# Mutating a nanobody against the mRNA interferase RelE/StbE

The target is the mRNA interferase RelE/StbE from Actinomycetes.

Target sequence: MSGWHLEITRDALKTLGKIDKPMRRRLQTAIDNLADNPRPNGVVALTSEPGYLRLRVGDYRVIYRVEDERLVVVVVDLGHRREIYDR

Starting nanobody, numbered sequentially along the chain: QVQLVESGGGLVQAGGSLRLSCAASGRTSVFPVMAWFRQAPGKEREFVAAVRSGGSTYYADSVKGRFTISRDNAKNTVFLQMNSLKPEDTAVYYCAADYVADLGTAEDDYGYWGQGTQVTVSS

The two are predicted to dock like this:
Amino acid sequence: MSGWHLEITRDALKTLGKIDKPMRRRLQTAIDNLADNPRPNGVVALTSEPGYLRLRVGDYRVIYRVEDERLVVVVVDLGHRREIYDR
Amino acid sequence: QVQLVESGGGLVQAGGSLRLSCAASGRTSVFPVMAWFRQAPGKEREFVAAVRSGGSTYYADSVKGRFTISRDNAKNTVFLQMNSLKPEDTAVYYCAADYVADLGTAEDDYGYWGQGTQVTVSS
Repeated sequence: MSGWHLEITRDALKTLGKIDKPMRRRLQTAIDNLADNPRPNGVVALTSEPGYLRLRVGDYRVIYRVEDERLVVVVVDLGHRREIYDR
Repeated sequence: QVQLVESGGGLVQAGGSLRLSCAASGRTSVFPVMAWFRQAPGKEREFVAAVRSGGSTYYADSVKGRFTISRDNAKNTVFLQMNSLKPEDTAVYYCAADYVADLGTAEDDYGYWGQGTQVTVSS
């Protein structure tokens, strides 16, 4: 059974490190699960950035893309919903 | 799903050597930090050594000069070369990894754990 490779950008890793441990662990689990199912229920496609998806984890959002031809999920950004929407 | 699987444990005489391996299987990229912890019977789990993907290392004082941590990023595998083993090194050795732990020494700095491998050093 093939799976997806997970890549996390340096910027996303830096942001993840600034989040307190309880929430960080929830985010890590949700991100890891994307390698098993890159399009889980409730994921929203970003209309303003074609090809990108948004995963909700509590008050946080994970921005990522799925490269189907490479079987890779690339997490490019994450943050509190207020920070993601304000940008 | 990420799994950390340790190997290389066993029984060895004091003064001997062992090399532990831990492979991170699954669909994740290279972990930025991997580490070894150990737990002797009746004691709390304690930090042994950590290594960054870039090669930087950090060791507990009790193992400096005797243990060497290294890694193979292509295989997402970490190793612990243990030389000059002593009976007090007897423990279950655990592999740990995290996306952001840096060279953290606390158990809760690491989010991914193996099930452990027994190392027994006889006098």

All structures and binding effects here are computed, and only experiments could confirm them.

## P32Q

Would you say P32Q is a gain or a loss for binding?

Prediction: Seemingly a gain. The starting design, with proline at this CDR1 position, has no reliable modelled pose. The glutamine makes no consistent contact with the target, so contacts do not explain the improvement. Removing proline's backbone constraint may let the loop settle differently. P32Q is carried forward as the running best.

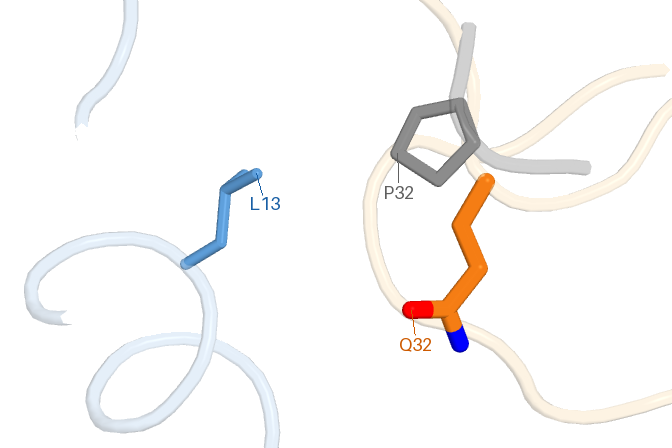
P32Q near the target's L13, with the old side chain in gray, the new one in orange and target residues in blue. Here and below, any dashes link polar atoms that lie close in one sampled model; the text goes by what most predictions agree on, which may be fewer bonds.

## D98G

Does D98G help or harm binding?

Prediction: It harms it greatly. In the running best, the binder's D98 in CDR3 forms a salt bridge with R25 on a target helix. With glycine, the binder has no dependable placement. Glycine removes the negative charge and loosens the backbone, and either could cost the loop its anchor.

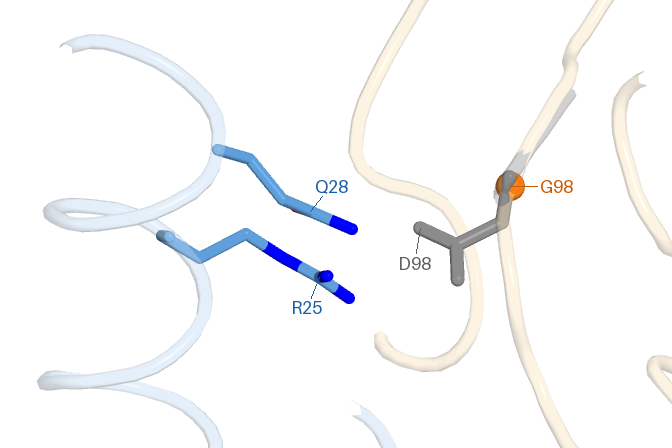
D98G laid onto the earlier design's pose, beside the target's R25 and Q28.

## D109H

Which direction does binding move with D109H?

Prediction: Upward. The aspartate in CDR3 forms a salt bridge with the target's K21, whereas histidine only grazes K21 and R25. Elsewhere, the binder's Q32 now rests against the target's L13, and its D102 pairs with the target's R24. Giving up one charge pair may allow a better fit overall. D109H joins P32Q in the running best.

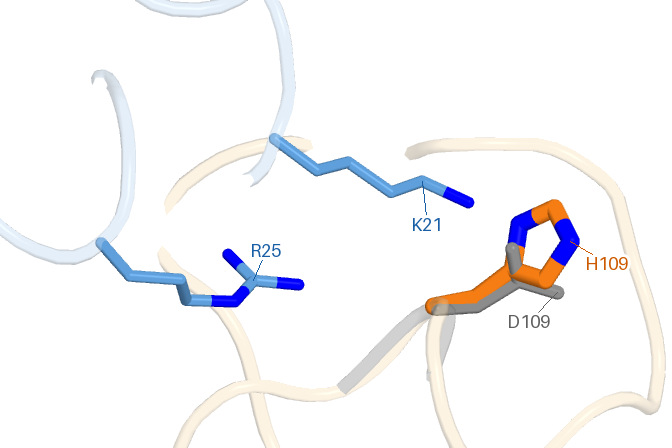
D109H beside the target's K21 and R25.

## T28R

True or false: relative to the running best, T28R would favor binding.

Prediction: False; it would strongly disfavor binding. The CDR1 threonine only brushes the target's L6, while arginine reaches the target's D32 and forms a salt bridge. The binder's Y99 and V100 gain contact with the target's L13, but its R27 loses packing against G3 and W4, and its S29 against L6. The new charge pair seems to pull CDR1 off the target's N-terminal strand.

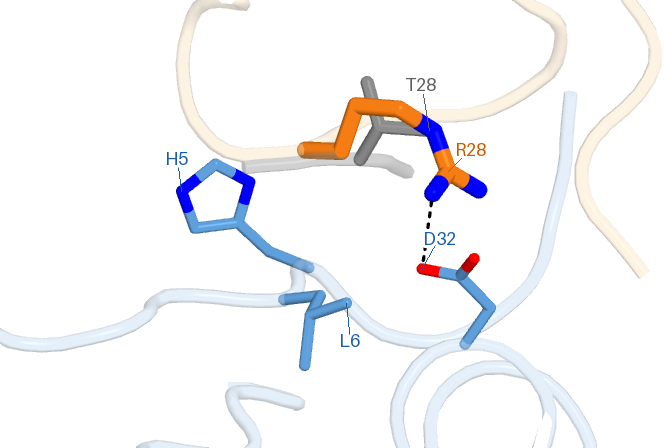
T28R with the target's H5, L6 and D32.

## G111D

In your view, is G111D a gain or a loss for binding?

Prediction: Seemingly a loss. Glycine at this CDR3 position hardly meets the target's R25. Aspartate lies against R25, forms a salt bridge with it and hydrogen-bonds to the target's Q28, while the binder's D108 adds a backbone hydrogen bond to K21. However, the binder's D98 loses its own bonds to R25 and Q28, and its Q32 leaves the target's L13. The new acid appears to compete with D98 for the same partners.

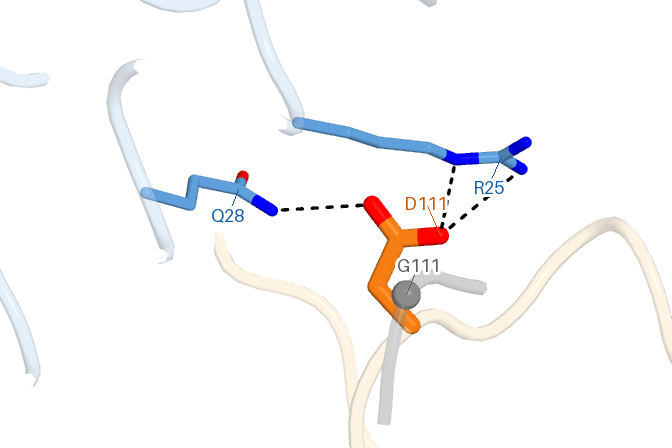
G111D beside the target's R25 and Q28.

## D98S

Tell me plainly, does D98S help or harm binding?

Prediction: It harms it severely. The binder's D98 holds the target's R25 by a salt bridge and Q28 by a hydrogen bond, and the serine variant has no trustworthy pose. Serine can hydrogen-bond but is shorter and uncharged. Alongside the glycine result, this suggests that the carboxylate itself matters.

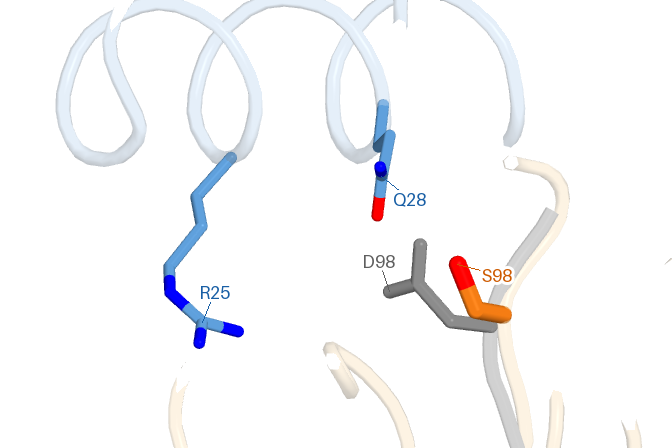
D98S with the target's R25 and Q28.

## G26T

Which way does G26T move binding?

Prediction: Downward. The CDR1 glycine lightly touches the target's H5, and threonine touches L6 just as lightly. The neighboring binder residue R27 loses its packing against G3 and W4 and its backbone hydrogen bond with L6. It pairs with the target's E7 instead, but comes near the like charge of the target's R70. The binder's Y99 gains contact with L16. Glycine may permit a loop shape that branched threonine resists.

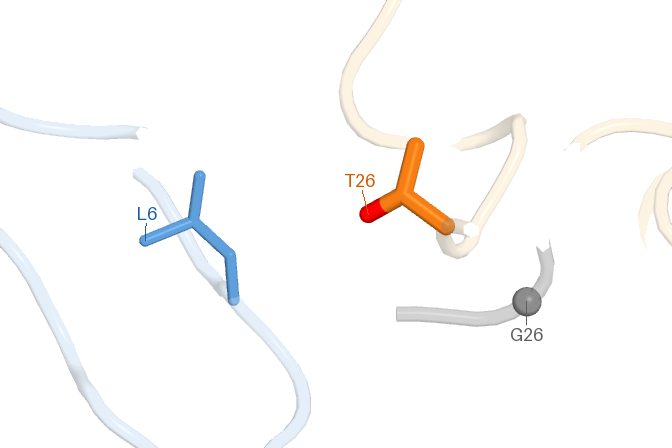
G26T next to the target's L6.

## D98Y

True or false: D98Y would improve on the running best's binding.

Prediction: False; it would weaken binding greatly. The aspartate's bonds to the target's R25 and Q28 give way to a model with no clear docking position. An aromatic ring can stack against arginine, but it is bulky and offers no negative charge. Tiny, small polar and large replacements all fare badly here, which points to the missing charge as a shared cause.

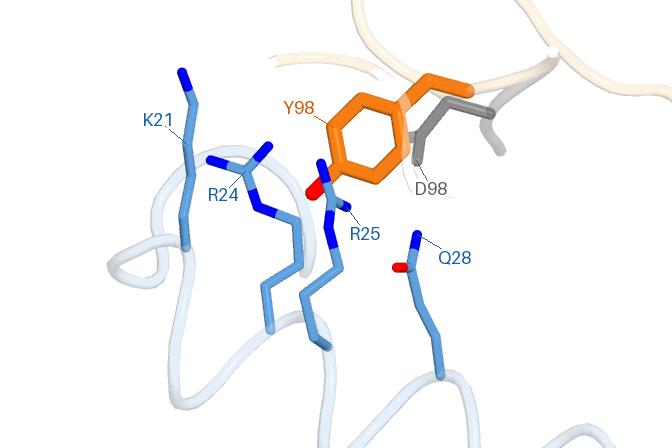
D98Y laid onto the earlier design's pose, among the target's K21, R24, R25 and Q28.

## Y99R

Would you count Y99R as a gain or a loss for binding?

Prediction: Seemingly a large loss. The binder's Y99 in CDR3 spans two parts of the target, lying against I8 on the strand and Q28 on the helix while hydrogen-bonding to D32. Arginine could in principle pair with that aspartate, yet no reliable pose emerges. A flexible, charged chain probably suits this partly hydrophobic spot poorly.

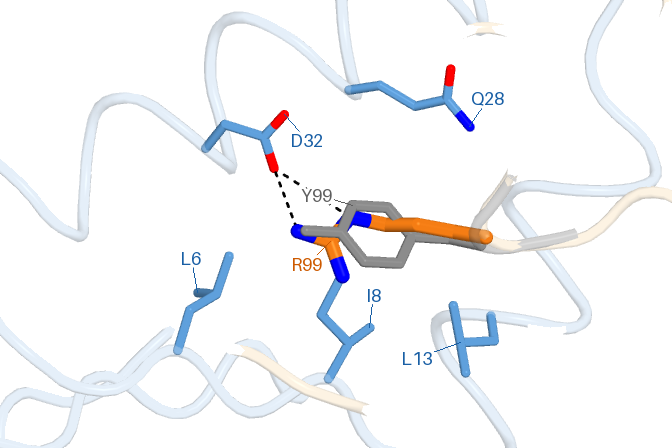
Y99R among the target's L6, I8, L13, Q28 and D32.

## H109E

Is binding helped or harmed by H109E?

Prediction: Harmed. Histidine only skims the target's K21 and R25, while glutamate restores a salt bridge with K21. The binder's V100 gains contact with L13, but its Q32 loses L13, its D98 loses the hydrogen bond to Q28, and its D102 loses the salt bridge with R24. Both acids at position 109 pair with K21 and both trail histidine, so this pairing may draw CDR3 into a poorer arrangement.

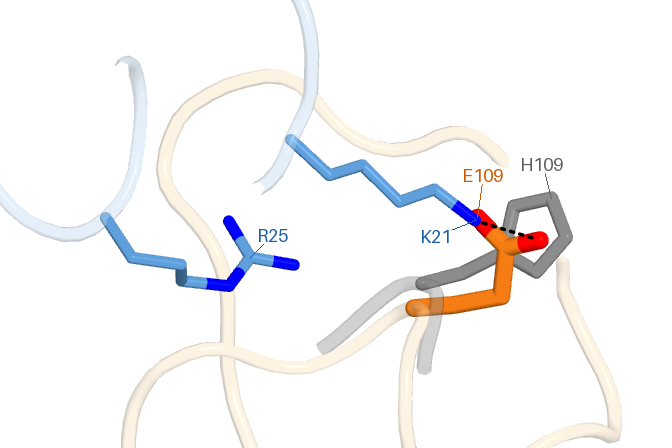
H109E beside the target's K21 and R25.

## R27L

Where does binding go with R27L?

Prediction: Sharply downward. The binder's R27 in CDR1 stretches along the target's G3, W4 and H5, and its backbone hydrogen-bonds to the backbone of L6. The leucine variant cannot be placed with confidence. Leucine could make the same backbone bond, so the likelier deficit is arginine's reach and polar tip.

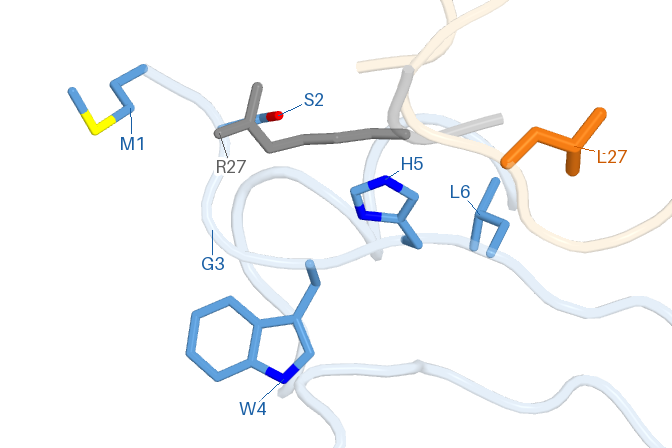
R27L alongside the target's M1 through L6.

## Y112W

True or false: compared with the running best, Y112W would favor binding.

Prediction: False; it would heavily disfavor binding. The binder's Y112 in CDR3 sits against the target's Q28 and D32 and hydrogen-bonds to D32. With tryptophan, the model finds no convincing pose. The larger ring lacks the hydroxyl and may also fit badly against the helix.

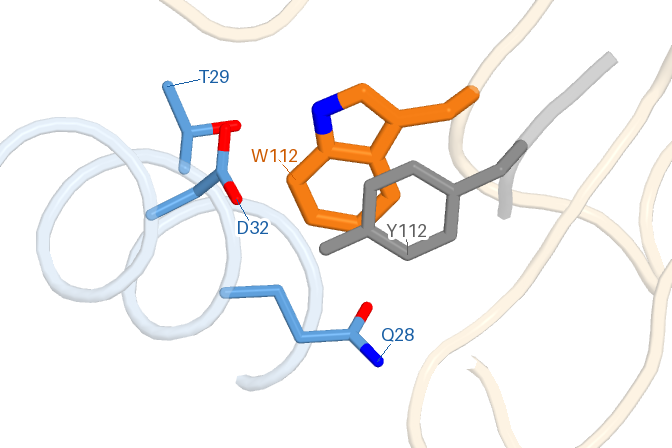
Y112W with the target's Q28, T29 and D32.

## Y99F

Do you see Y99F as a gain or a loss for binding?

Prediction: Seemingly a large loss. Phenylalanine keeps the ring that lies against the target's I8 and Q28 and removes only the hydroxyl that can bond to the target's D32. Even so, the pose becomes unreliable. Taken with the arginine trial, this suggests that position 99 needs both the ring and its hydrogen-bond donor.

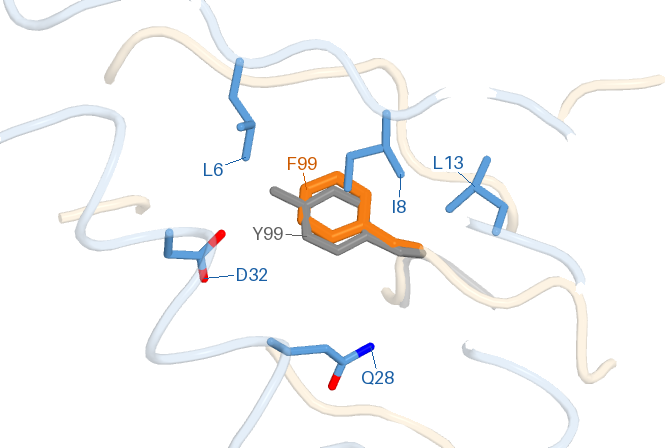
Y99F among the target's L6, I8, L13, Q28 and D32.

## Y112F

Put plainly, does Y112F help or harm binding?

Prediction: It harms it greatly. The ring still rests on the target's Q28 and D32, but the hydrogen bond to D32 is gone. That aspartate instead takes a backbone hydrogen bond from the binder's V2 and a salt bridge from its R27. R27 now packs against the target's L6, losing the backbone bond there and its packing with G3 and W4. Both replacements for Y112 lack its hydroxyl, which probably helps hold the interface in register.

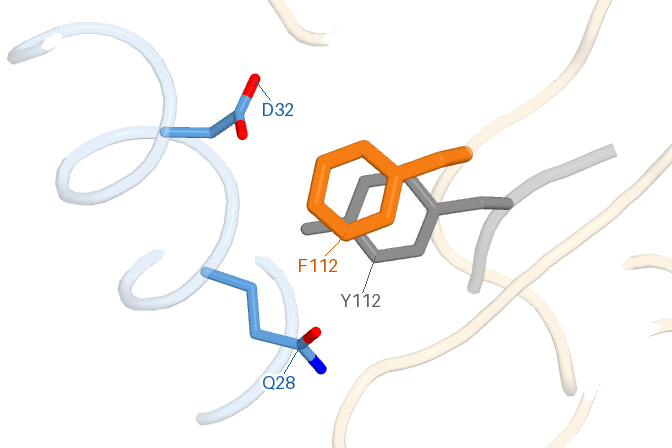
Y112F against the target's Q28 and D32.

## S29A

In which direction does S29A shift binding?

Prediction: Strongly upward. The CDR1 serine lies against the target's L6, E7 and I8 and hydrogen-bonds to the backbones of L6 and I8. Alanine simply nestles against L6 and I8. The binder's Y99 gains packing with the target's D32, while its Q1 and R27 lose backbone hydrogen bonds to D36 and L6, respectively. A methyl group may suit these two hydrophobic side chains better than a hydroxyl does, despite the lost bonds. S29A is carried forward with P32Q and D109H.

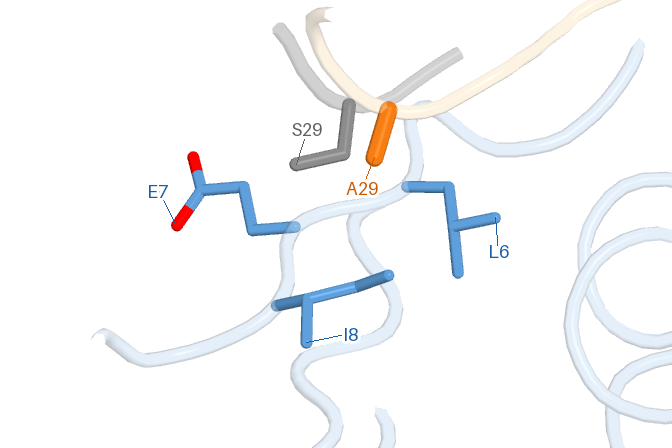
S29A against the target's L6, E7 and I8.

## T105V

True or false: relative to the running best, T105V would strengthen binding.

Prediction: False; binding would be about the same. Neither threonine nor the similarly shaped valine makes lasting contact with the target from this CDR3 position, so the hydroxyl appears to matter little. The running best keeps T105.

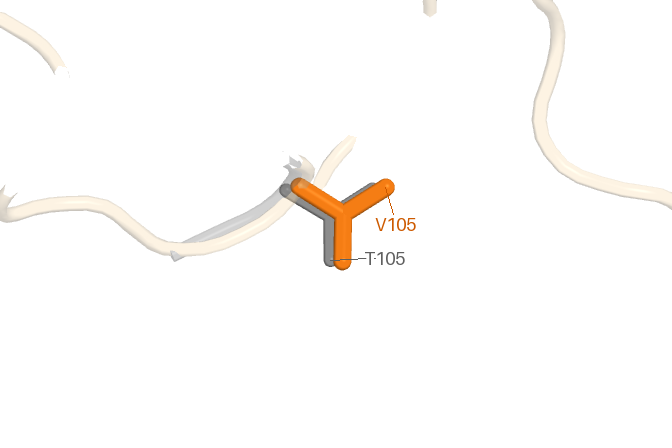
T105V, with no target residue close enough to be drawn.

## Y58K

Would you judge Y58K a gain or a loss for binding?

Prediction: Seemingly a loss. Neither side chain steadily touches the target from this CDR2 position. Elsewhere, the binder's Q32 loses contact with the target's L13 and its V100 gains it. The effect is presumably indirect, and the contacts do not reveal its cause.

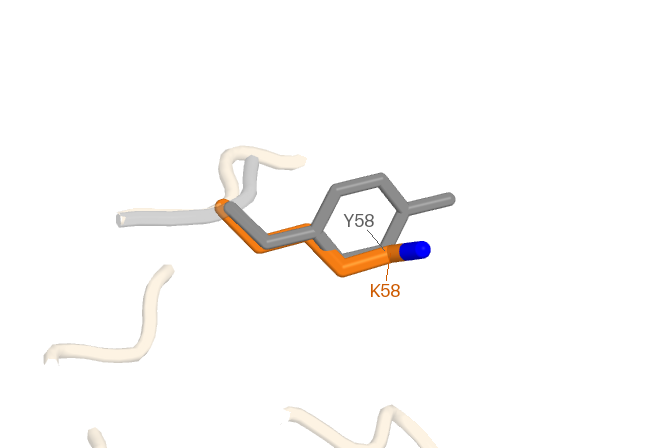
Y58K, with no target residue near enough to be shown.

## Y110D

Does Y110D work for or against binding?

Prediction: Heavily against. The CDR3 tyrosine makes only glancing contact with the target's R25. An acid might seem suited to that basic neighbor, but the variant has no dependable pose. So light a contact does not explain the drop, though the ring may support the shape of CDR3.

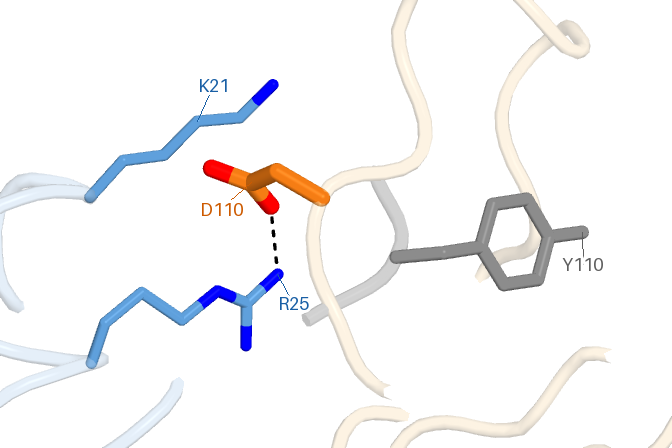
Y110D near the target's K21 and R25.

## A29L

Which way does binding move with A29L?

Prediction: Downward. Alanine fits against the target's L6 and I8, and leucine contacts both plus E7. The binder's R27 gains packing with H5 and its V100 with L13, but its Y99 loses I8 and its Q32 loses L13. The larger side chain probably crowds Y99 away from the strand, so alanine stays.

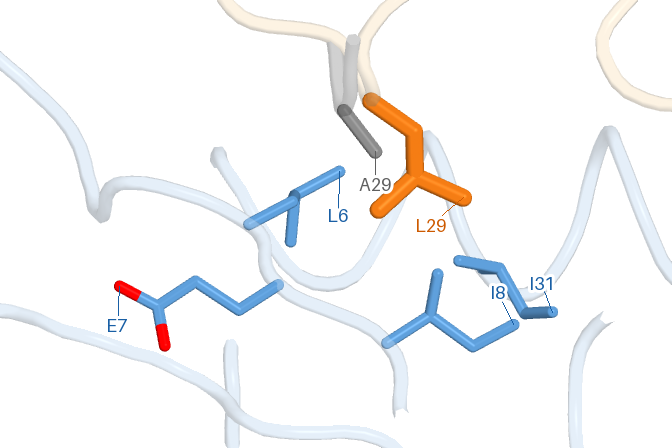
A29L among the target's L6, E7, I8 and I31.

## The overall best design

The overall best is S29A/P32Q/D109H. It is predicted to bind far better than the starting nanobody, and its interface is modelled with confidence.

Final sequence: QVQLVESGGGLVQAGGSLRLSCAASGRTAVFQVMAWFRQAPGKEREFVAAVRSGGSTYYADSVKGRFTISRDNAKNTVFLQMNSLKPEDTAVYYCAADYVADLGTAEDHYGYWGQGTQVTVSS

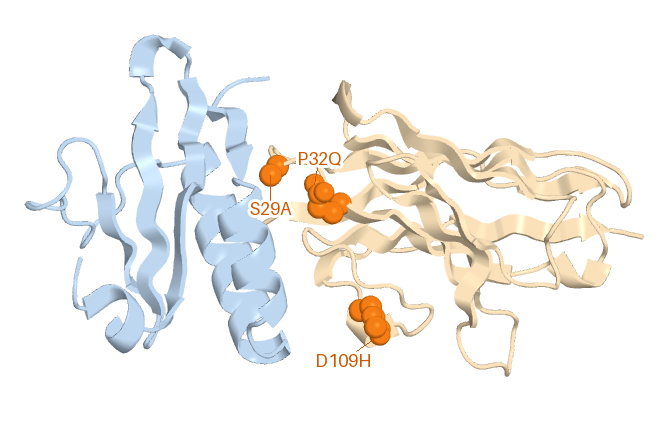
The final complex, with the target in pale blue, the binder in pale orange and the side chains that differ from the start as orange spheres.

## What this target wants from a binder

Along the target's helical face, the predictions favor an aspartate at binder position 98 to engage R25 and Q28, and tyrosines at 99 and 112 to pack against Q28 and hydrogen-bond to D32. Along the target's N-terminal segment, they favor a long, polar arginine at binder position 27 and a small, nonpolar alanine at 29, against L6 and I8.

Glutamine at binder position 32, beside the target's L13, is preferred to proline, and histidine at 109 to either acid. The binder's V2 against D32, V100 against L16, G17 and R24, and D108 paired with K21 complete the modelled interface, though no trial varies them.

The predictions disfavor removing either contact tyrosine's hydroxyl, adding bulk at binder positions 26 or 29, and swapping Y58 or Y110 for the charged residues tried. They also disfavor new salt bridges from positions 28, 109 or 111, each of which comes at the expense of existing contacts.